The target was a type II toxin-antitoxin system RelE/ParE family toxin from Prosthecobacter sp.

Target sequence: MPLQAIRSHQSILDLEEIWSYIAQDSELHADRWIIKLNEHMLHLAAHNGLGRPRPELAAGLRSSPLKDYIVFYRSLGETGIEVIRVLHSSRDIRPEFFGG

Starting antibody Fv, numbered sequentially along each chain: VH: EVKLEESGGGLVQAGGSMKLSCVASGFLFGYFSMNWVRQSPEKGLEWVAEIQDVLDGSATHYAESVKGRFSISRDDSRSTVYLQMNNLRAEDTGIYYCTRALSPTRPVMGYWGQGTSVTVSS VL: DIVLTQSPASLAVSPGQRATISCRPSESVRYGTRDYLNWFQQKPGQPPKLLIYAASTLASGVPARFTGSGSGTDFSLNIHPMEEDDIAMYFCQQDALLPLTFGGGTKLEIK

The predicted pose of the binder on its target:
């Protein structure tokens, strides 16, 4: 079965925002950085228990950092994840970012 | 630099089959969604098929007019997308373009090949 | 399916003047704060080229004389000042909902 790293609508918008910020300097660099985030998501999909549990933010939520960004996700089963948000580590991260 | 090169078009009899290829160069191909779009004088630009990136399981979607007859696939190790066309009809005649997503996060059809011509004779 | 109605079908504009092309989707292409409406240019013998995505965001390498505006069901492409290099077919396209659909095109000519 293929590994699943399903990206929510809001996480796609997060990634577009990150891309746009980096692309002000270099579109090639922006593509490569987003690809590194996507590789991290595939790694989390294969090992979905690696991220830190974040029940204070939302039920079932886990987080895993890559450099200055944090991938927030839920497990889909034994393997696979749903990526809920990708946020810069400097932000004041609150439960409202996750639907509630 | 992103380059897309379609091939495999030509003349084919109605009811026949044909396989188009699109070779992409210069980057991590599997992280971009790909599309086929065709163009004819009668119907203008018409989306044909989509294959999504590896994170979305390379899921496929088809225009209603080609469902069950066409199959899109990708070989990420060769940076190639394919369109298998079966049971071809006269209305499938046109120029077939391969497109790549603008970025890994924006599936907008940002890059287009030069196209390959498909003519279906009756 | 979302039908995109472009007008006019043909337009002739003198160099230095303004060209305005309209695109009206049969239902809204706006979801959240984003309009899923793109503009393409196609010169004879060439594939379409992306000009504008998300209604108003200029694609890389596209001159600033191209501007996109509108929301929901009413969109415009504006070219000012018009240059001879802008002679082409112009298409709007939506990516809000499958199947992806294109407008019928507008032929832009020098007057």

All structures and outcomes described here are computational predictions, untested by experiment.

## Design 1: CDR-H1 and CDR-H2

Heavy-chain Y31V and L55I were made in the starting antibody, the initial reference. Tyr31 had contacted target Ile35, Asn38, Glu39 and Leu42, and Leu55 target Ala5, Arg7, Asn38, Met41 and Leu42. The design ranked worse and could not be placed reliably. Shorter or differently branched side chains may have fitted this surface poorly.

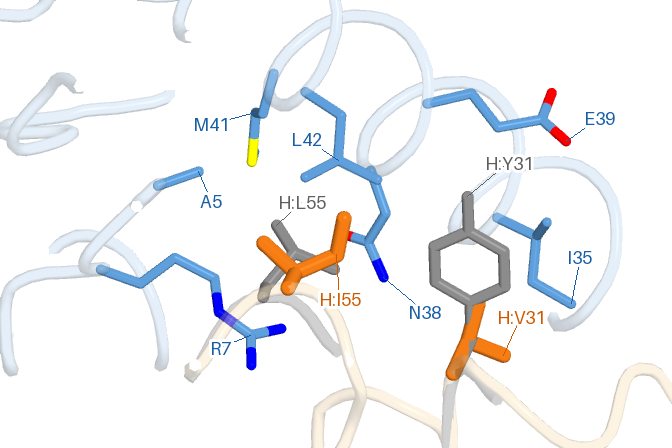
Heavy-chain Y31V and L55I overlaid on the reference pose near target Ile35, Asn38 and Leu42 (old side chains gray, new orange, target blue). Throughout, dashed lines are the polar contacts of just the one model drawn; only those that persist from model to model count as bonds in the text.

## Design 2: CDR-H2 and CDR-L1

Heavy-chain V54R and L55G accompanied light-chain R34H. Val54 had grazed target Leu42 beside Leu55, while Arg34 formed a salt bridge with target Glu16. Predicted binding was greatly reduced. The pose was uncertain, but glycine lacks a side chain for packing, and histidine is short and usually uncharged.

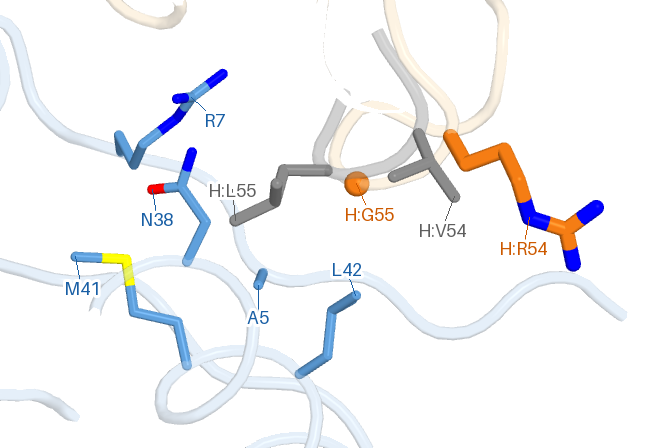
Heavy-chain V54R and L55G overlaid on the reference pose near target Met41 and Leu42.

## Design 3: CDR-H3 and CDR-L2

Heavy-chain R106K and light-chain S60Y replaced hydrogen-bond partners of target Ser20 and Glu27, respectively; Arg106 also lay against target Glu16. The pair was predicted to impair binding. Without a dependable pose, disruption of those bonds remained only a possible cause.

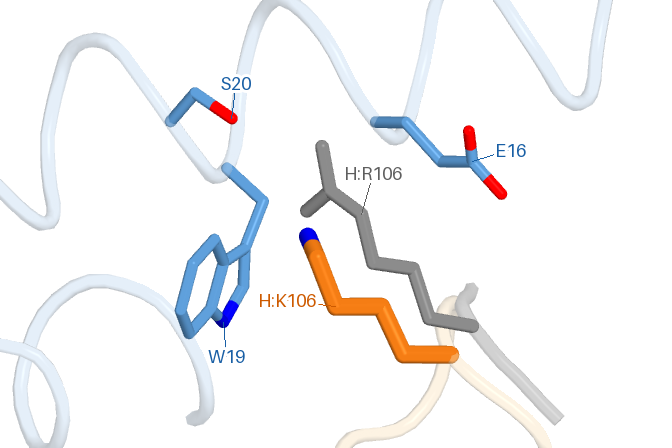
Heavy-chain R106K with target Glu16, Trp19 and Ser20.

## Design 4: CDR-H2

Heavy-chain D53W replaced a salt-bridge partner of target Arg7, and L55M the leucine spanning target Ala5 to Leu42. This design ranked worse. Trp53 met target Asn38, Met55 kept the leucine's contacts except Ala5, and heavy-chain Tyr111 gained a hydrogen bond to target Glu27. These apparently did not offset the lost charge pair and altered packing.

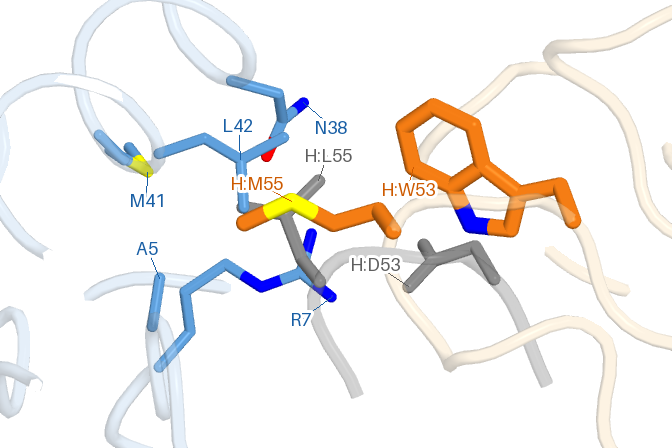
Heavy-chain D53W and L55M with target Arg7, Asn38 and Leu42.

## Design 5: CDR-H2 and CDR-H3

Heavy-chain L55A shortened the leucine beside target Met41 and Leu42, and R100G removed a side chain that brushed target Asp31. Together they were predicted to diminish binding sharply. No reliable pose emerged; lost hydrophobic packing or a more flexible CDR-H3 could have been responsible.

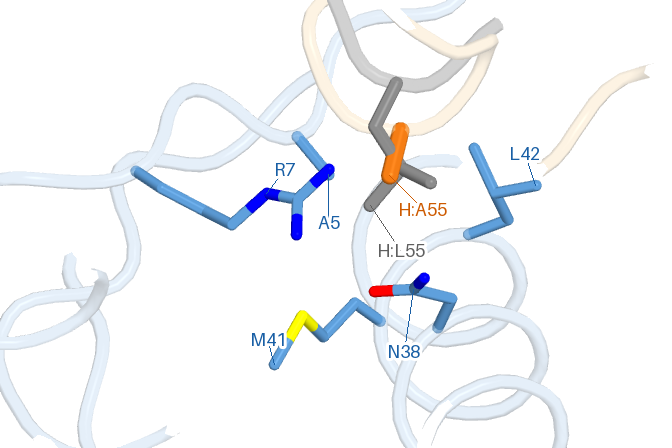
Heavy-chain L55A with target Asn38, Met41 and Leu42.

## Design 6: Heavy-chain 55 and light-chain 34

Heavy-chain L55N and light-chain R34S put neutral polar groups in place of the leucine against target Leu42 and the arginine paired with target Glu16. The design ranked far worse, with no well-defined placement. Asparagine probably suited the partly hydrophobic patch poorly, and serine cannot form a salt bridge.

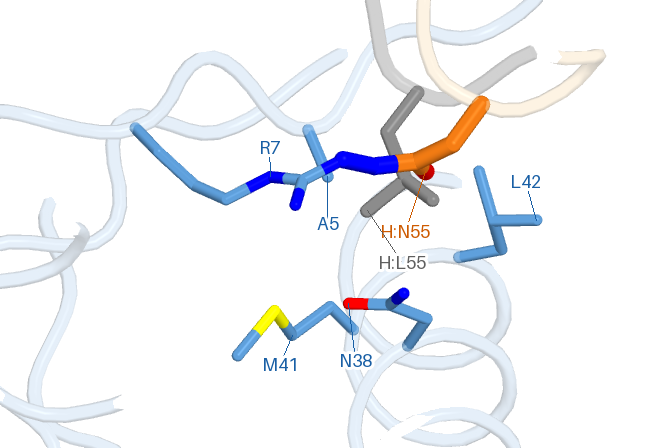
Heavy-chain L55N with target Arg7, Met41 and Leu42.

## Design 7: CDR-H1 and CDR-H3

Heavy-chain Y31L, P104A and T105S were combined. Tyr31 had covered target Ile35 and nearby residues, Pro104 target Asp31, Ile34 and Ile35, and Thr105 target Leu15 and Glu16. Predicted binding fell steeply. The pose was unresolved, but every replacement was smaller, suggesting insufficient packing against the target helices.

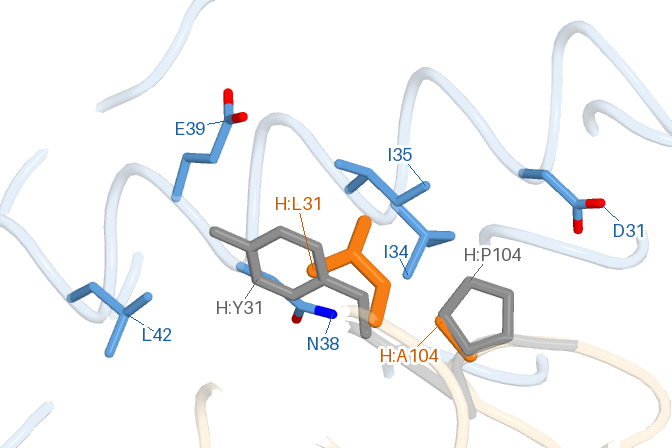
Heavy-chain Y31L and P104A overlaid on the reference pose near target Ile34, Ile35 and Glu39.

## Design 8: CDR-H3 and CDR-L1

Heavy-chain P104V and R106I accompanied light-chain G32S. Pro104 had rested against target Asp31, Ile34 and Ile35, Arg106 against target Glu16 and Ser20, and Gly32 had no stable contact. The design ranked better and became the reference.

Val104 kept the proline's contacts and added a backbone hydrogen bond to Asp31, plausibly through the amide hydrogen that proline lacks. Ile106 lay against Glu16 and target Trp19, which heavy-chain Thr105 now also reached, while Ser32 skimmed target His9. Heavy-chain Phe32 gained contact with Asp31, and Tyr111 a hydrogen bond to target Glu27. These gains apparently outweighed the loss of CDR-H2 packing and salt bridges at target Arg7.

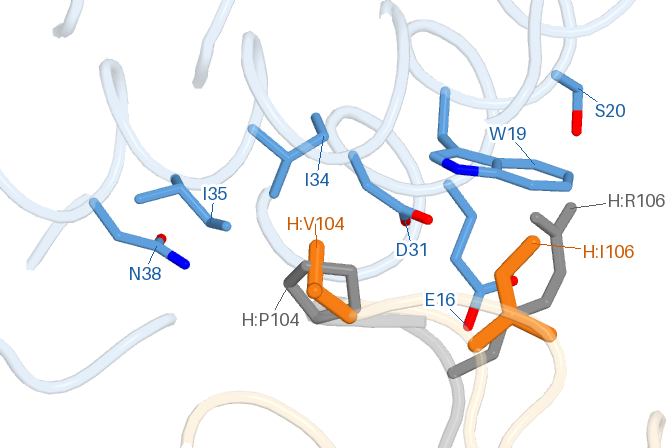
Heavy-chain P104V and R106I with target Glu16, Trp19, Asp31, Ile34 and Ile35.

## Design 9: Heavy-chain 103 and light-chain 31

Heavy-chain S103D and light-chain Y31R introduced charges where the old residues had met target Trp19 and His9, respectively. They were predicted to impair binding severely, and the pose was uncertain. Aspartate may have been repelled by nearby target Asp31, while arginine removed an aromatic contact.

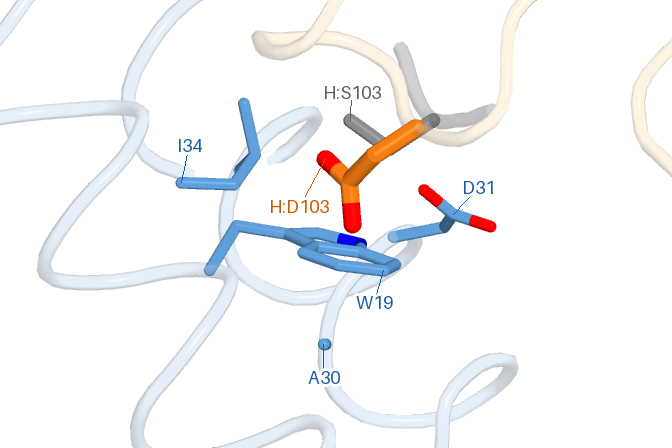
Heavy-chain S103D overlaid on the reference pose near target Trp19 and Asp31.

## Design 10: Heavy-chain 103 and light-chain 31

Heavy-chain S103T and light-chain Y31P altered the same partners of target Trp19 and His9. Predicted binding was reduced. Thr103 still met Trp19, but Pro31 made no lasting contact. Heavy-chain Phe32 lost target Asp31, Val104 its hydrogen bond, and Ile106 its contact with Trp19, suggesting that CDR-H3 had shifted.

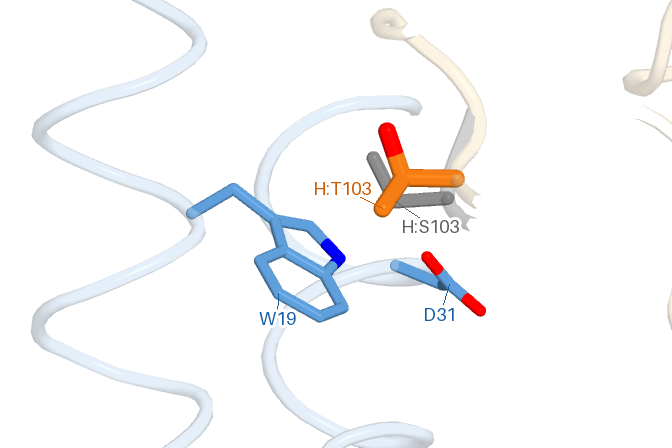
Heavy-chain S103T with target Trp19 and Asp31.

## Design 11: Heavy-chain 106 and light-chain 31

Heavy-chain I106V shortened the residue against target Glu16 and Trp19, and light-chain Y31N replaced the ring against target His9. The result ranked worse. Val106 retained only Glu16 and Asn31 lost His9, probably for lack of reach. Heavy-chain Thr105 exchanged Trp19 for target Ile34, and the hydrogen bonds from heavy-chain Val104 and light-chain Tyr36 disappeared.

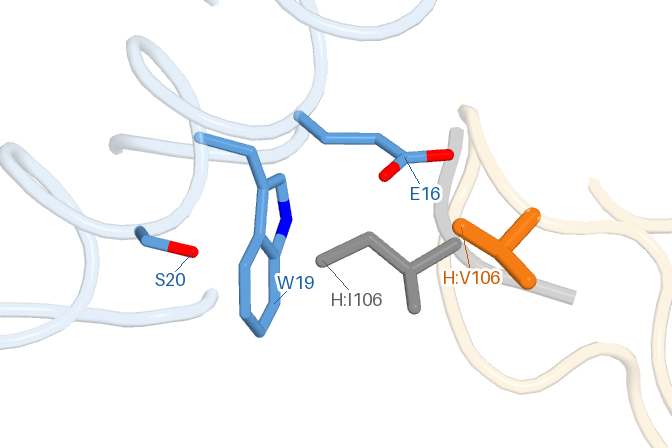
Heavy-chain I106V with target Glu16 and Trp19.

## Design 12: CDR-H3 and CDR-L2

Heavy-chain T105V was paired with light-chain T57K. Thr105 had contacted target Leu15, Glu16 and Trp19, whereas Thr57 had no consistent partner. Predicted binding was improved, and both changes were carried forward. Val105 added target Ile34, Lys57 grazed target Ser20, and heavy-chain Leu28 lost target Ile35. Exchanging a hydroxyl for a methyl probably suited this hydrophobic pocket, although the change was not tested alone.

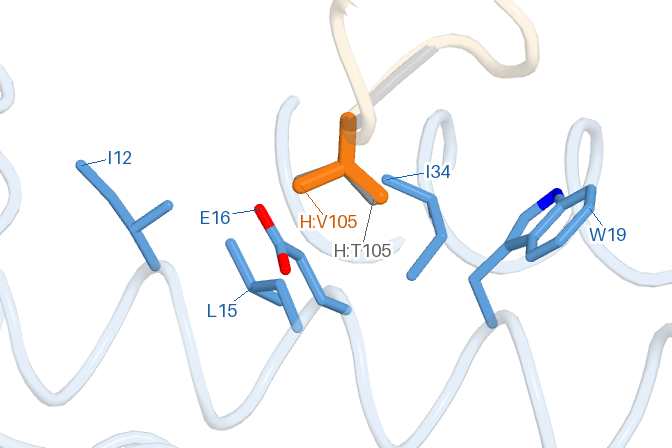
Heavy-chain T105V with target Leu15, Trp19 and Ile34.

## Design 13: Heavy-chain 107 and light-chain 35

Heavy-chain P107R replaced a residue in marginal contact with target Glu16, and light-chain D35N one without stable contacts. The pair was predicted to boost binding and entered the reference. Neither new residue engaged the target steadily, so contacts did not explain the gain. A more positive charge near Glu16 may have helped.

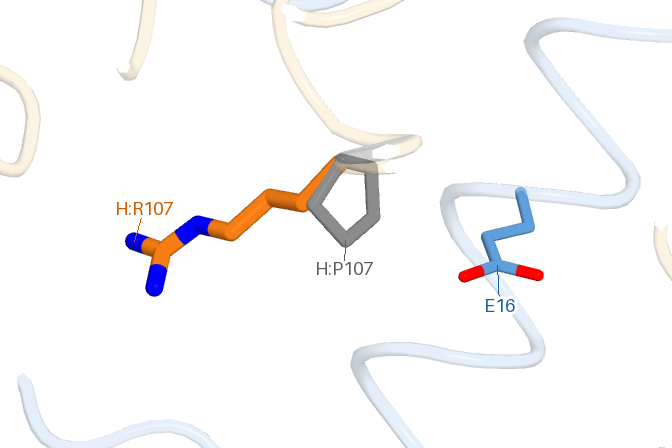
Heavy-chain P107R with target Glu16.

## Design 14: CDR-H3

Heavy-chain V104R, I106K and Y111R replaced residues lying, respectively, against target Asp31, Ile34 and Ile35, against Glu16 and Trp19, and loosely beside Glu27. The design ranked far worse.

Arg104 preserved the valine's contacts, Lys106 kept only Trp19, and Arg111 had no steady partner. Heavy-chain Asp56 lost its salt bridge to target Arg7, which had reappeared in the reference, and light-chain Tyr31 and Arg34 lost target His9 and Leu13. Burying charges against hydrophobic residues was probably costly.

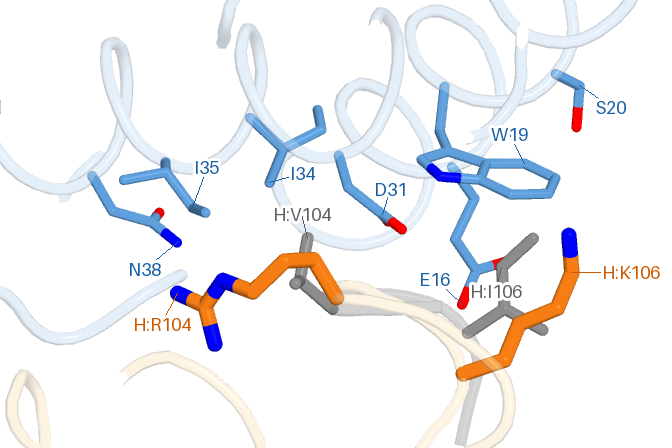
Heavy-chain V104R and I106K with target Trp19, Ile34 and Ile35.

## Design 15: CDR-L3

Light-chain A96Y alone enlarged a residue with no stable target contact. It was predicted to improve binding and was retained. Tyr96 also stayed clear of the target, but light-chain Tyr31 gained target Leu13 and heavy-chain Val105 regained target Ile34, a contact that varied between models. Light-chain Arg34 lost packing against target Glu16 while keeping the salt bridge. The ring may have acted indirectly by supporting neighboring loops.

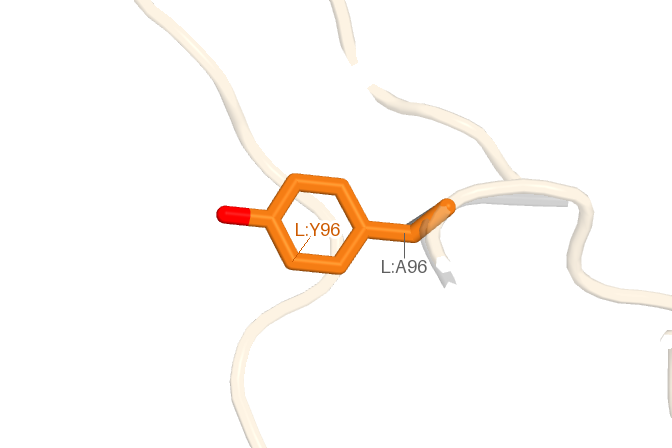
Light-chain A96Y, with no target residue close enough to be drawn.

## Design 16: Heavy-chain 56 and light-chain 34

Heavy-chain D56E and light-chain R34A altered the salt-bridge partners of target Arg7 and Glu16, respectively; Arg34 also lay against target Leu13. Predicted binding was greatly reduced. Glu56 kept its bridge, whereas Ala34 lost Glu16 and only brushed Leu13. Heavy-chain Val105 lost target Ile34, and light-chain Tyr31 lost Leu13. Removing the arginine was the likelier cause, consistent with designs 2 and 6.

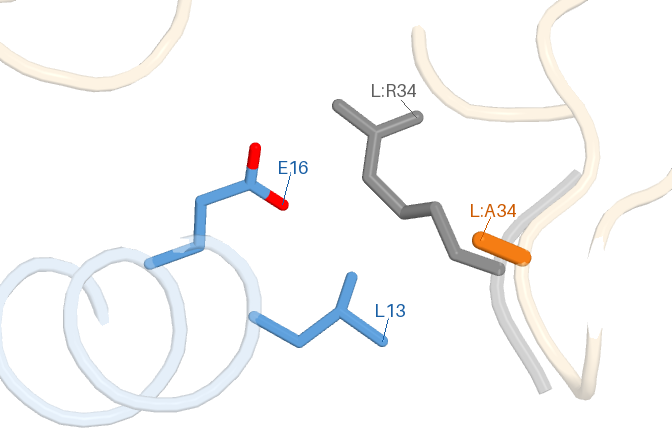
Light-chain R34A with target Leu13 and Glu16.

## What the predictions favored

Design 15 was the best overall, ranking far better than the start with a confidently modelled interface. It carried heavy-chain P104V, T105V, R106I and P107R, and light-chain G32S, D35N, T57K and A96Y.

Final sequence: VH: EVKLEESGGGLVQAGGSMKLSCVASGFLFGYFSMNWVRQSPEKGLEWVAEIQDVLDGSATHYAESVKGRFSISRDDSRSTVYLQMNNLRAEDTGIYYCTRALSVVIRVMGYWGQGTSVTVSS VL: DIVLTQSPASLAVSPGQRATISCRPSESVRYSTRNYLNWFQQKPGQPPKLLIYAASKLASGVPARFTGSGSGTDFSLNIHPMEEDDIAMYFCQQDYLLPLTFGGGTKLEIK

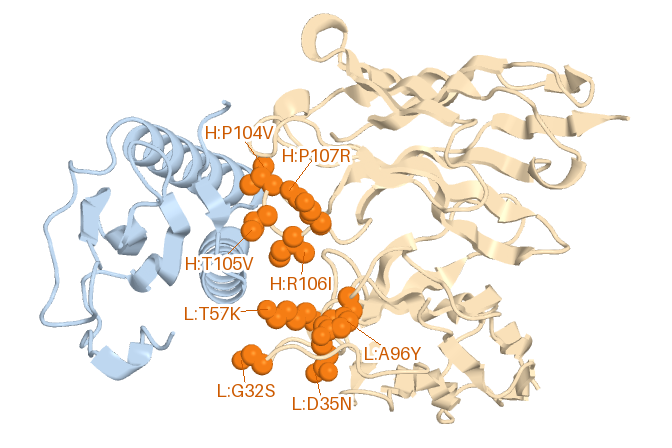
The final complex, with the target pale blue, the antibody pale orange and changed side chains as orange spheres.

The predictions favored branched hydrophobic residues at heavy-chain 104 to 106, covering target Leu15, Trp19, Ile34 and Ile35, with a backbone hydrogen bond to Asp31 and a small serine at 103. Around this core, they favored heavy-chain Tyr31 against target Ile35 and Glu39, Leu55 against Asn38 and Leu42, and an acid at 56 facing Arg7. On the light chain, they favored tyrosines at 31 and 36 against target His9, a supporting tyrosine at 96, and the long, positive Arg34 paired with Glu16.

Designs ranked worse when they shrank the core residues, introduced charges among them, or replaced heavy-chain Leu55, light-chain Arg34 or either chain's Tyr31. Because these changes came in combinations, the preferences at individual positions remained inferences.